# Mutating a minibinder against an Acinetobacter DUF4468 protein

The target was a DUF4468 domain-containing protein from Acinetobacter.

Target sequence: MKPIFLLVCIFFLSSSCTAKNYLYYKHTGYEINNKFKKLQGFNIDYEVENGGPIFNNEISIYKVSKAKCIIVSKIDGDSGVYGTETILYFSNAKILEGYRINYSYNFLDGEGSKKINRLNYEKNRKNENLDQLNKELNGYLKYINKKTLKECS

Starting binder: SALEEAQKAFRKDVDGLNKRLEKRIEENGGKVLPPEQLAAFASQYAEIFDFHAKNFRKIEEALQ

Predicted complex (target, then binder):
């Protein structure tokens, strides 16, 4: 009896450790735009800390399910050939989870095959600090209209 | 061509950042910007140049 309980405890601890190392799937802004209904879109000036507004920041909001929504936030240069997406899942004006993805345009991909498939997204899509993501969400809330917020609550 | 697209994208990124810098200087009354803002702009120019230089070299190798 005691050896069986020891093996179960070891197996249980091993599963907990592996769960912490897993990254579940993380959709890109392109995949989100194709899969979900867009509720709202707008642009703001992205302010670099102590540097002022340097970049354009394109924000899109999508409905995932009842009371659950996604913000796709893009920061890039004027050409759009490289940049960063921030993906925020939220409900009731509170962050659930989020991550960032860097992307770049593939100039050598076959012309005319598919327009959007020429963007290369980083494979490593690490989760961000929730406090930083919640601060970022709060910064967007003042631009989100009431109709959209009701869909996300 | 790939090279023409890359040149156009590079020019657009540089021109865009130039316009933002000029606007910021104008908003500051034509005076020297704070060091933190200058550092931020300089960092962004460096990032644009580094990114595009790598792509130009990649295109050059592919054309050989």
């Amino acid at each position: 009896m005691k050896p069986i309980f020891l093996l179960v405890c070891i197996f249980f601890l091993s599963s907990s450790c592996t769960a912490k190392n897993y990254l579940y799937y993380k959709h890109t802004g392109y995949e989100i735009n194709n899969k979900f209904k867009k509720l709202q879109g707008f642009n703001i000036d992205y302010e670099v800390e102590n540097g002022g507004p340097i970049f354009n920041n394109e924000i899109s909001i999508y409905k995932v399910s009842k009371a659950k929504c996604i913000i796709v936030s893009k920061i890039d240069g004027d050409s759009g050939v490289y940049g960063t997406e921030t993906i925020l899942y939220f409900s009731n004006a509170k962050i659930l989870e989020g991550y960032r993805i860097n992307y770049s345009y593939n100039f050598l991909d076959g012309e005319g095959s598919k327009k959007i498939n020429r963007l290369n997204y980083e494979k490593n899509r690490k989760n961000e600090n929730l406090d930083q993501l919640n601060k970022e969400l709060n910064g967007y809330l003042k631009y989100i209209n009431k109709k959209t917020l009701k869909e996300c609550s | 061509s790939a090279l023409e697209e890359a040149q156009k994208a590079f020019r657009k990124d540089v021109d865009g950042l130039n316009k933002r810098l000029e606007k910021r200087i104008e908003e500051n009354g034509g005076k020297v910007l704070p060091p933190e803002q200058l550092a931020a702009f300089a960092s962004q120019y460096a990032e644009i140049f580094d990114f595009h230089a790598k792509n130009f070299r990649k295109i050059e190798e592919a054309l050989q």

None of these binders was made or assayed, so every structure and outcome is a computed prediction.

## 1. Alanine 2 to proline

Changing alanine 2 to proline left predicted binding about the same. Proline kept alanine's contact with target Phe107 and also reached Leu108. It often disrupts helices, but was probably tolerated because it sat at the start of the first one. The starting design remained the running best.

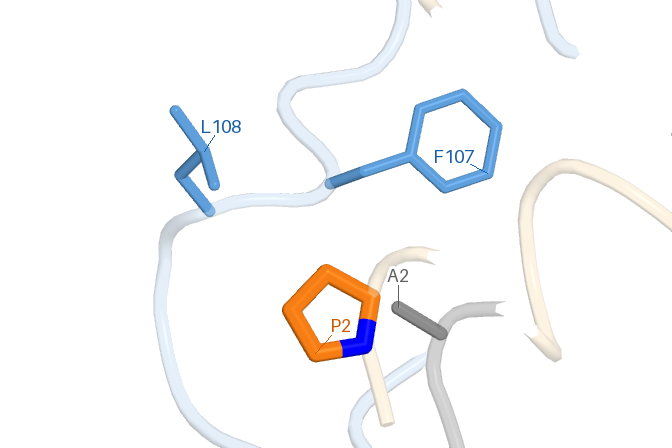
Alanine 2 (gray) to proline (orange), with target Phe107 and Leu108 (blue). Dashes in these pictures mark polar contacts in a single prediction; the text follows the consensus of the predictions, so the two can differ.

## 2. Glutamine 44 to arginine

Glutamine 44 to arginine, in the second helix, was predicted to be harmless but was not kept. Both side chains lay against target Ile54 and Phe55, and the new charge found no partner. A hydrogen bond appeared between binder Ile48's backbone and target Tyr82, without evident benefit.

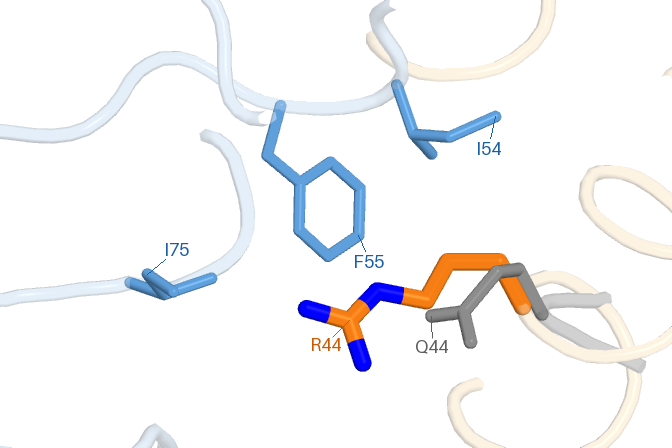
Glutamine 44 to arginine, with target Ile54, Phe55 and Ile75.

## 3. Serine 43 to alanine and lysine 58 to serine

With serine 43 to alanine and lysine 58 to serine, predicted affinity rose, giving a new running best. Position 43 had no lasting target contact either way, and position 58 stopped grazing target Leu108. Elsewhere, binder Ile59 met target Phe107, and the Ile48 bond to target Tyr82 appeared. This mutant alone could not show which mutation helped.

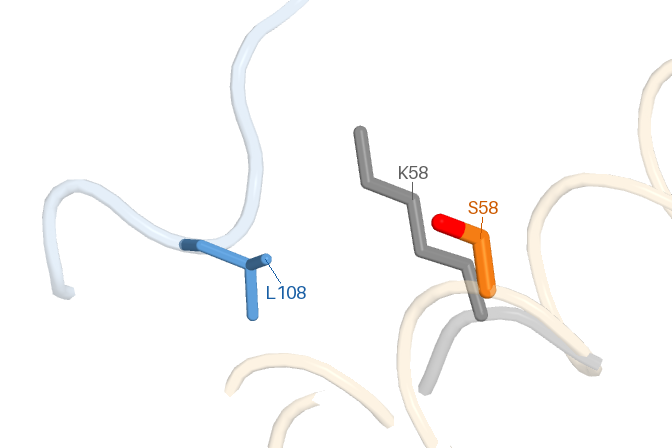
Lysine 58 to serine, with target Leu108.

## 4. Lysine 8 to glutamate

Computed binding held level for lysine 8 to glutamate, which was not adopted. Neither side chain engaged the target, probably explaining why reversing the charge mattered little. Binder Lys12 lost its packing on target Asp78, and the Ile48 bond disappeared, at no clear cost.

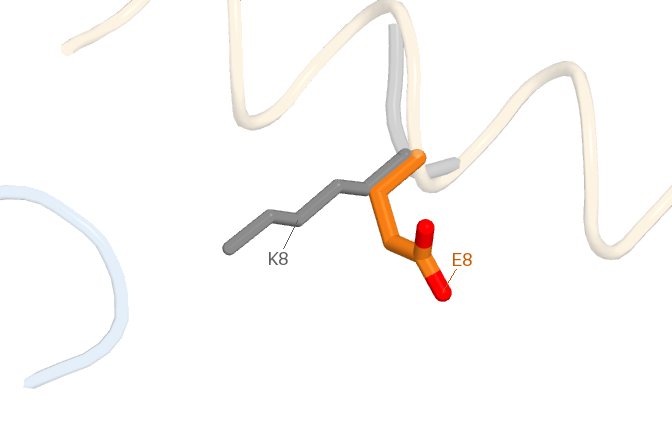
Lysine 8 to glutamate, with no target residue near enough to draw.

## 5. Alanine 9 to valine and arginine 20 to glutamine

Combining alanine 9 to valine with arginine 20 to glutamine made predicted binding far weaker, and the mutant could not be placed reliably on the target. Binder Ala9 had nestled against target Val81 and Phe107, while Arg20 had formed a salt bridge with target Asp78. Valine adds bulk and glutamine lacks the charge, so either could have been responsible.

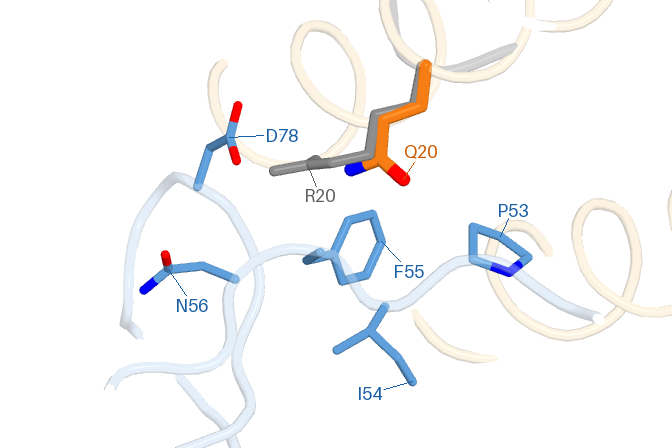
Arginine 20 to glutamine, overlaid on the earlier pose, with target Pro53, Ile54, Phe55, Asn56 and Asp78.

## 6. Glycine 16 to methionine and isoleucine 48 to arginine

The mutant carrying glycine 16 to methionine and isoleucine 48 to arginine badly underperformed in silico, leaving its placement uncertain. Binder Gly16 had just brushed target Asp78, and Ile48's backbone had bonded to target Tyr82. Methionine may have crowded the target loop, or arginine may have put charge in a hydrophobic spot; the effects could not be separated.

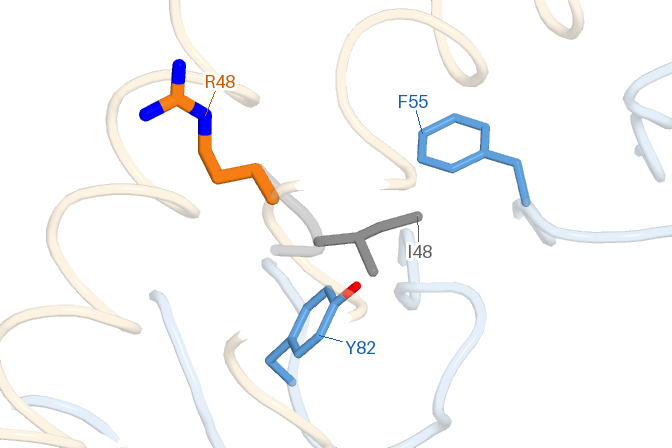
Isoleucine 48 to arginine, with target Phe55 and Tyr82.

## 7. Alanine 9 to leucine

Alanine 9 to leucine was predicted to be very harmful. Leucine still touched target Val81 and Phe107 and added Ser79, but binder Glu5 lost its salt bridge to target Arg118. The larger side chain probably wedged the first helix out of position.

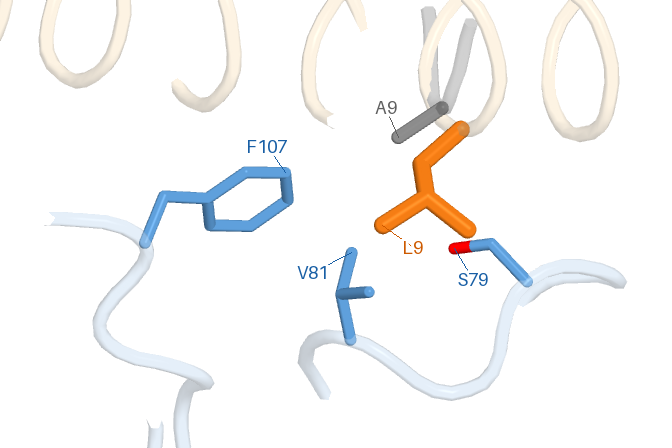
Alanine 9 to leucine, with target Ser79, Val81 and Phe107.

## 8. Leucine 17 to alanine

Predicted affinity hardly moved with leucine 17 to alanine. Neither residue held a consistent target contact, so trimming this first-helix side chain apparently cost little. The running best kept leucine.

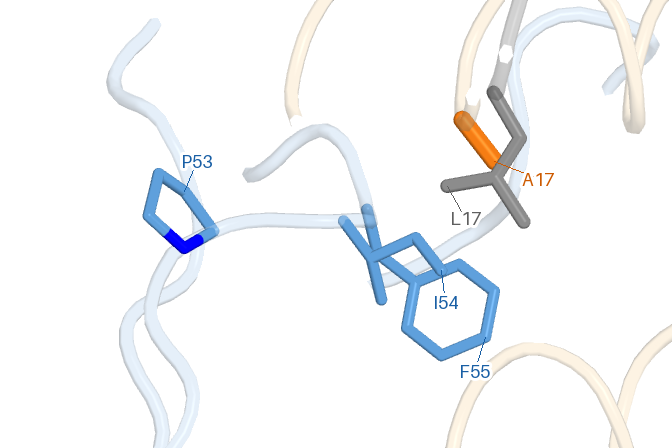
Leucine 17 to alanine, with target Pro53, Ile54 and Phe55.

## 9. Arginine 24 to valine and alanine 40 to aspartate

Computed binding went down sharply for arginine 24 to valine plus alanine 40 to aspartate, and no dependable arrangement of the complex emerged. In the running best, binder Arg24 had no persistent target contact and Ala40 only skimmed target Gly51, so contacts explained little. Both replacements suit helices poorly, and aspartate might have been repelled by target Glu49.

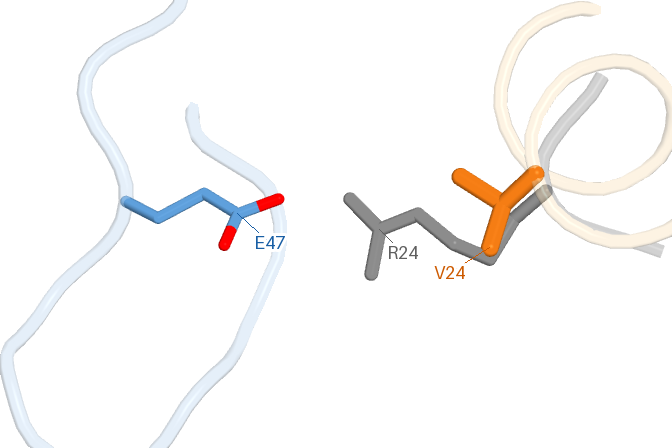
Arginine 24 to valine, overlaid on the earlier pose, with target Glu47.

## 10. Glutamate 5 to leucine

Predicted binding was weaker with glutamate 5 to leucine. The glutamate had packed against target Tyr105 and Phe107, hydrogen-bonded to Tyr105 and paired with Arg118. Leucine retained only the Phe107 contact, suggesting that hydrophobic packing could not replace the carboxylate's polar interactions.

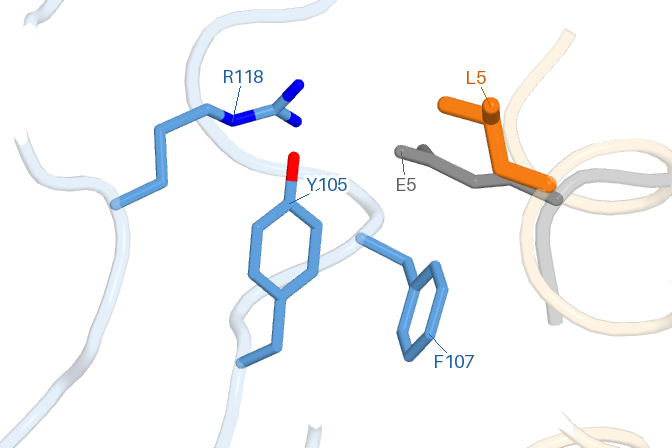
Glutamate 5 to leucine, with target Tyr105, Phe107 and Arg118.

## 11. Serine 58 to lysine

The serine 58 to lysine mutant outperformed the running best in silico and replaced it. The restored lysine merely grazed target Leu108, but distant contacts shifted: binder Leu17 met target Pro53, Phe41 met target Gly52, and Arg24 bonded to Gly52's backbone. Binder Glu5 let go of target Tyr105, so that contact seemed dispensable.

Only serine 43 to alanine now differed from the start, which isolated it as beneficial. Alanine, like lysine, favors helices more than serine does, so both may have acted by steadying the second helix.

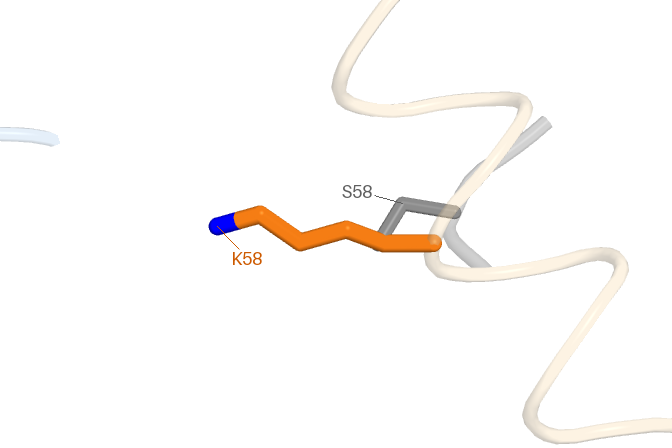
Serine 58 to lysine, with no target residue near enough to draw.

## 12. Glutamate 47 to lysine

Predicted affinity fell with glutamate 47 to lysine, and the mutation was dropped. Glutamate had rested against target Tyr82, which lysine scarcely reached. Looser packing or the reversed charge could have accounted for the loss.

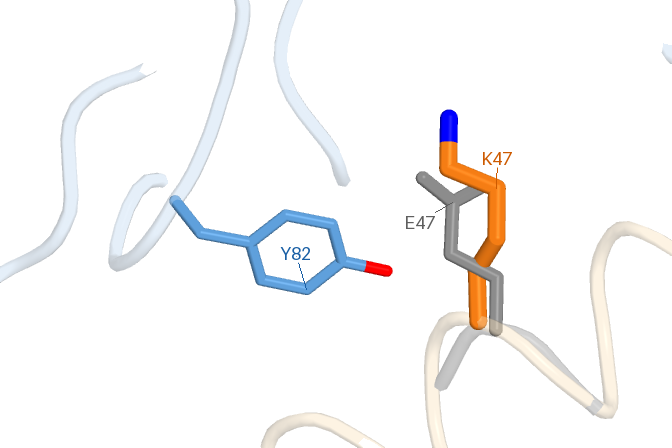
Glutamate 47 to lysine, with target Tyr82.

## 13. Glutamine 37 to threonine and asparagine 55 to glutamine

Together, glutamine 37 to threonine and asparagine 55 to glutamine were predicted to be harmful. Threonine stayed on target Gly51 and added a hydrogen bond to Asn50's backbone, while the new glutamine stayed on target Phe107. However, binder Glu47 left target Tyr82, and Ile59 left target Leu108. Those losses may have outweighed the new bond, though neither mutation could be singled out.

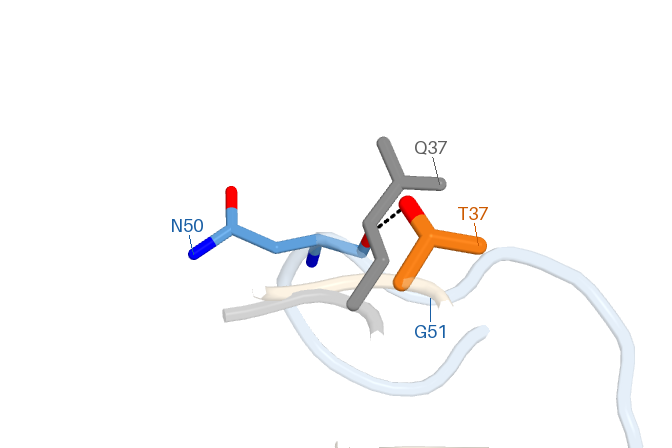
Glutamine 37 to threonine, with target Asn50 and Gly51.

## 14. Alanine 9 to isoleucine

Computed binding went far down with alanine 9 to isoleucine. Position 9 kept target Val81 but lost Phe107, as did binder Ala2 and Glu5, and Glu5's salt bridge to target Arg118 broke. As with leucine, extra bulk seemed to pry the helix away.

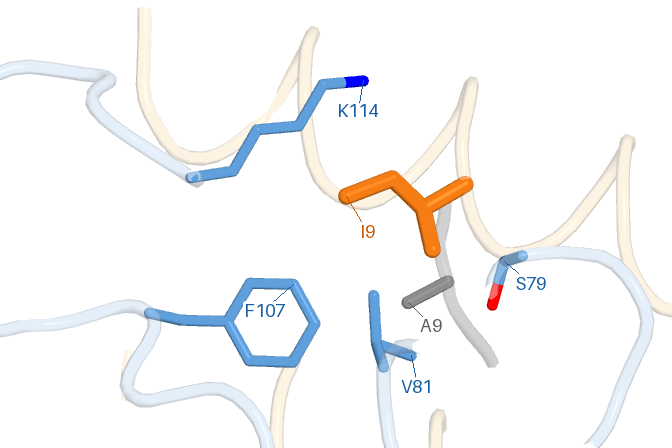
Alanine 9 to isoleucine, with target Ser79, Val81, Phe107 and Lys114.

## 15. Glutamate 47 to isoleucine

Glutamate 47 to isoleucine underperformed in silico and was set aside. Isoleucine still packed on target Tyr82, and binder Glu5 regained target Tyr105, but binder Leu17, Arg24 and Phe41 lost contacts with target Gly52 and Pro53. With lysine also unfavorable, the negative charge may have mattered, although no charged partner was evident.

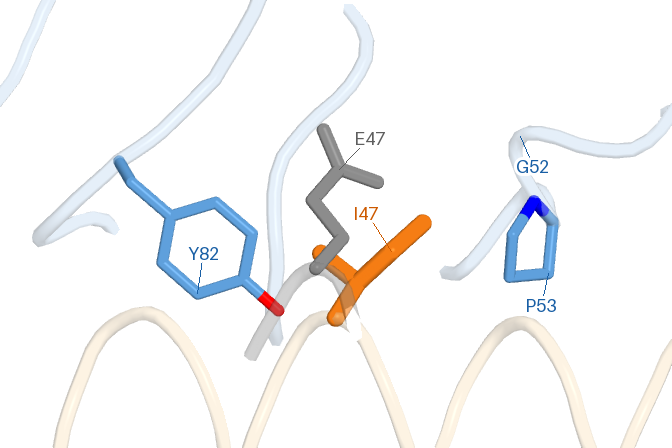
Glutamate 47 to isoleucine, with target Gly52, Pro53 and Tyr82.

## 16. Glutamine 44 to threonine

Glutamine 44 to threonine made predicted binding stronger and became the running best. Threonine lay against target Pro53 and Phe55, as glutamine had in the preceding design, while binder Ile59 lost target Leu108. The contacts did not explain the gain; perhaps compact threonine fitted this hydrophobic patch more neatly than flexible glutamine or arginine.

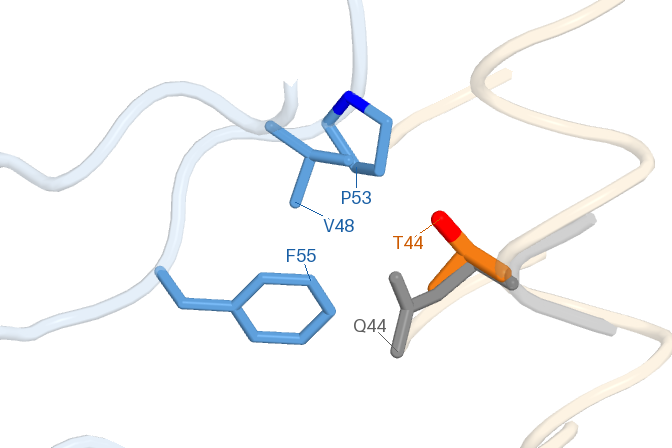
Glutamine 44 to threonine, with target Val48, Pro53 and Phe55.

## What the predictions favor

The best design carried serine 43 to alanine and glutamine 44 to threonine. Its predicted binding was far stronger than the starting binder's, with a confidently modelled interface.

Final binder: SALEEAQKAFRKDVDGLNKRLEKRIEENGGKVLPPEQLAAFAATYAEIFDFHAKNFRKIEEALQ

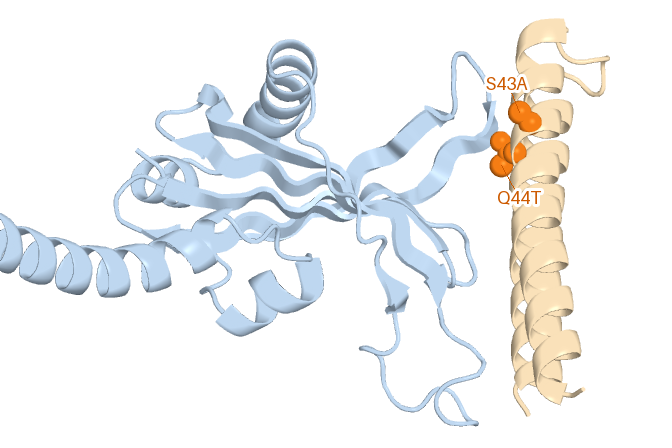
The final complex, with the target pale blue, the binder pale orange and the mutated side chains as orange spheres.

In the model, binder Ala2, Glu5, Ala6, Ala9, Asn55 and Ile59 surrounded target Phe107, while binder Phe51 covered target Val81, Tyr82 and Ser104. Binder Leu17, Phe41 and Thr44 packed on target Pro53. Polar anchors came from binder Asp13, bonded to target Asp78 and Ser79; Arg20, paired with Asp78 and bonded to the target's Ile54 backbone; and Arg24, bonded to the target backbone at Gly51 and Gly52. Many of these binder residues were never mutated alone, so their importance was inferred from structure.

For this target, the predictions favor a small alanine at binder position 9, glutamates at 5 and 47, compact threonine at 44, and helix-friendly alanine and lysine at 43 and 58. Positions 2, 8 and 17 tolerated the replacements tried. The predictions argue against replacing either glutamate with a hydrophobic residue, reversing the charge at 47 and, above all, adding bulk at 9.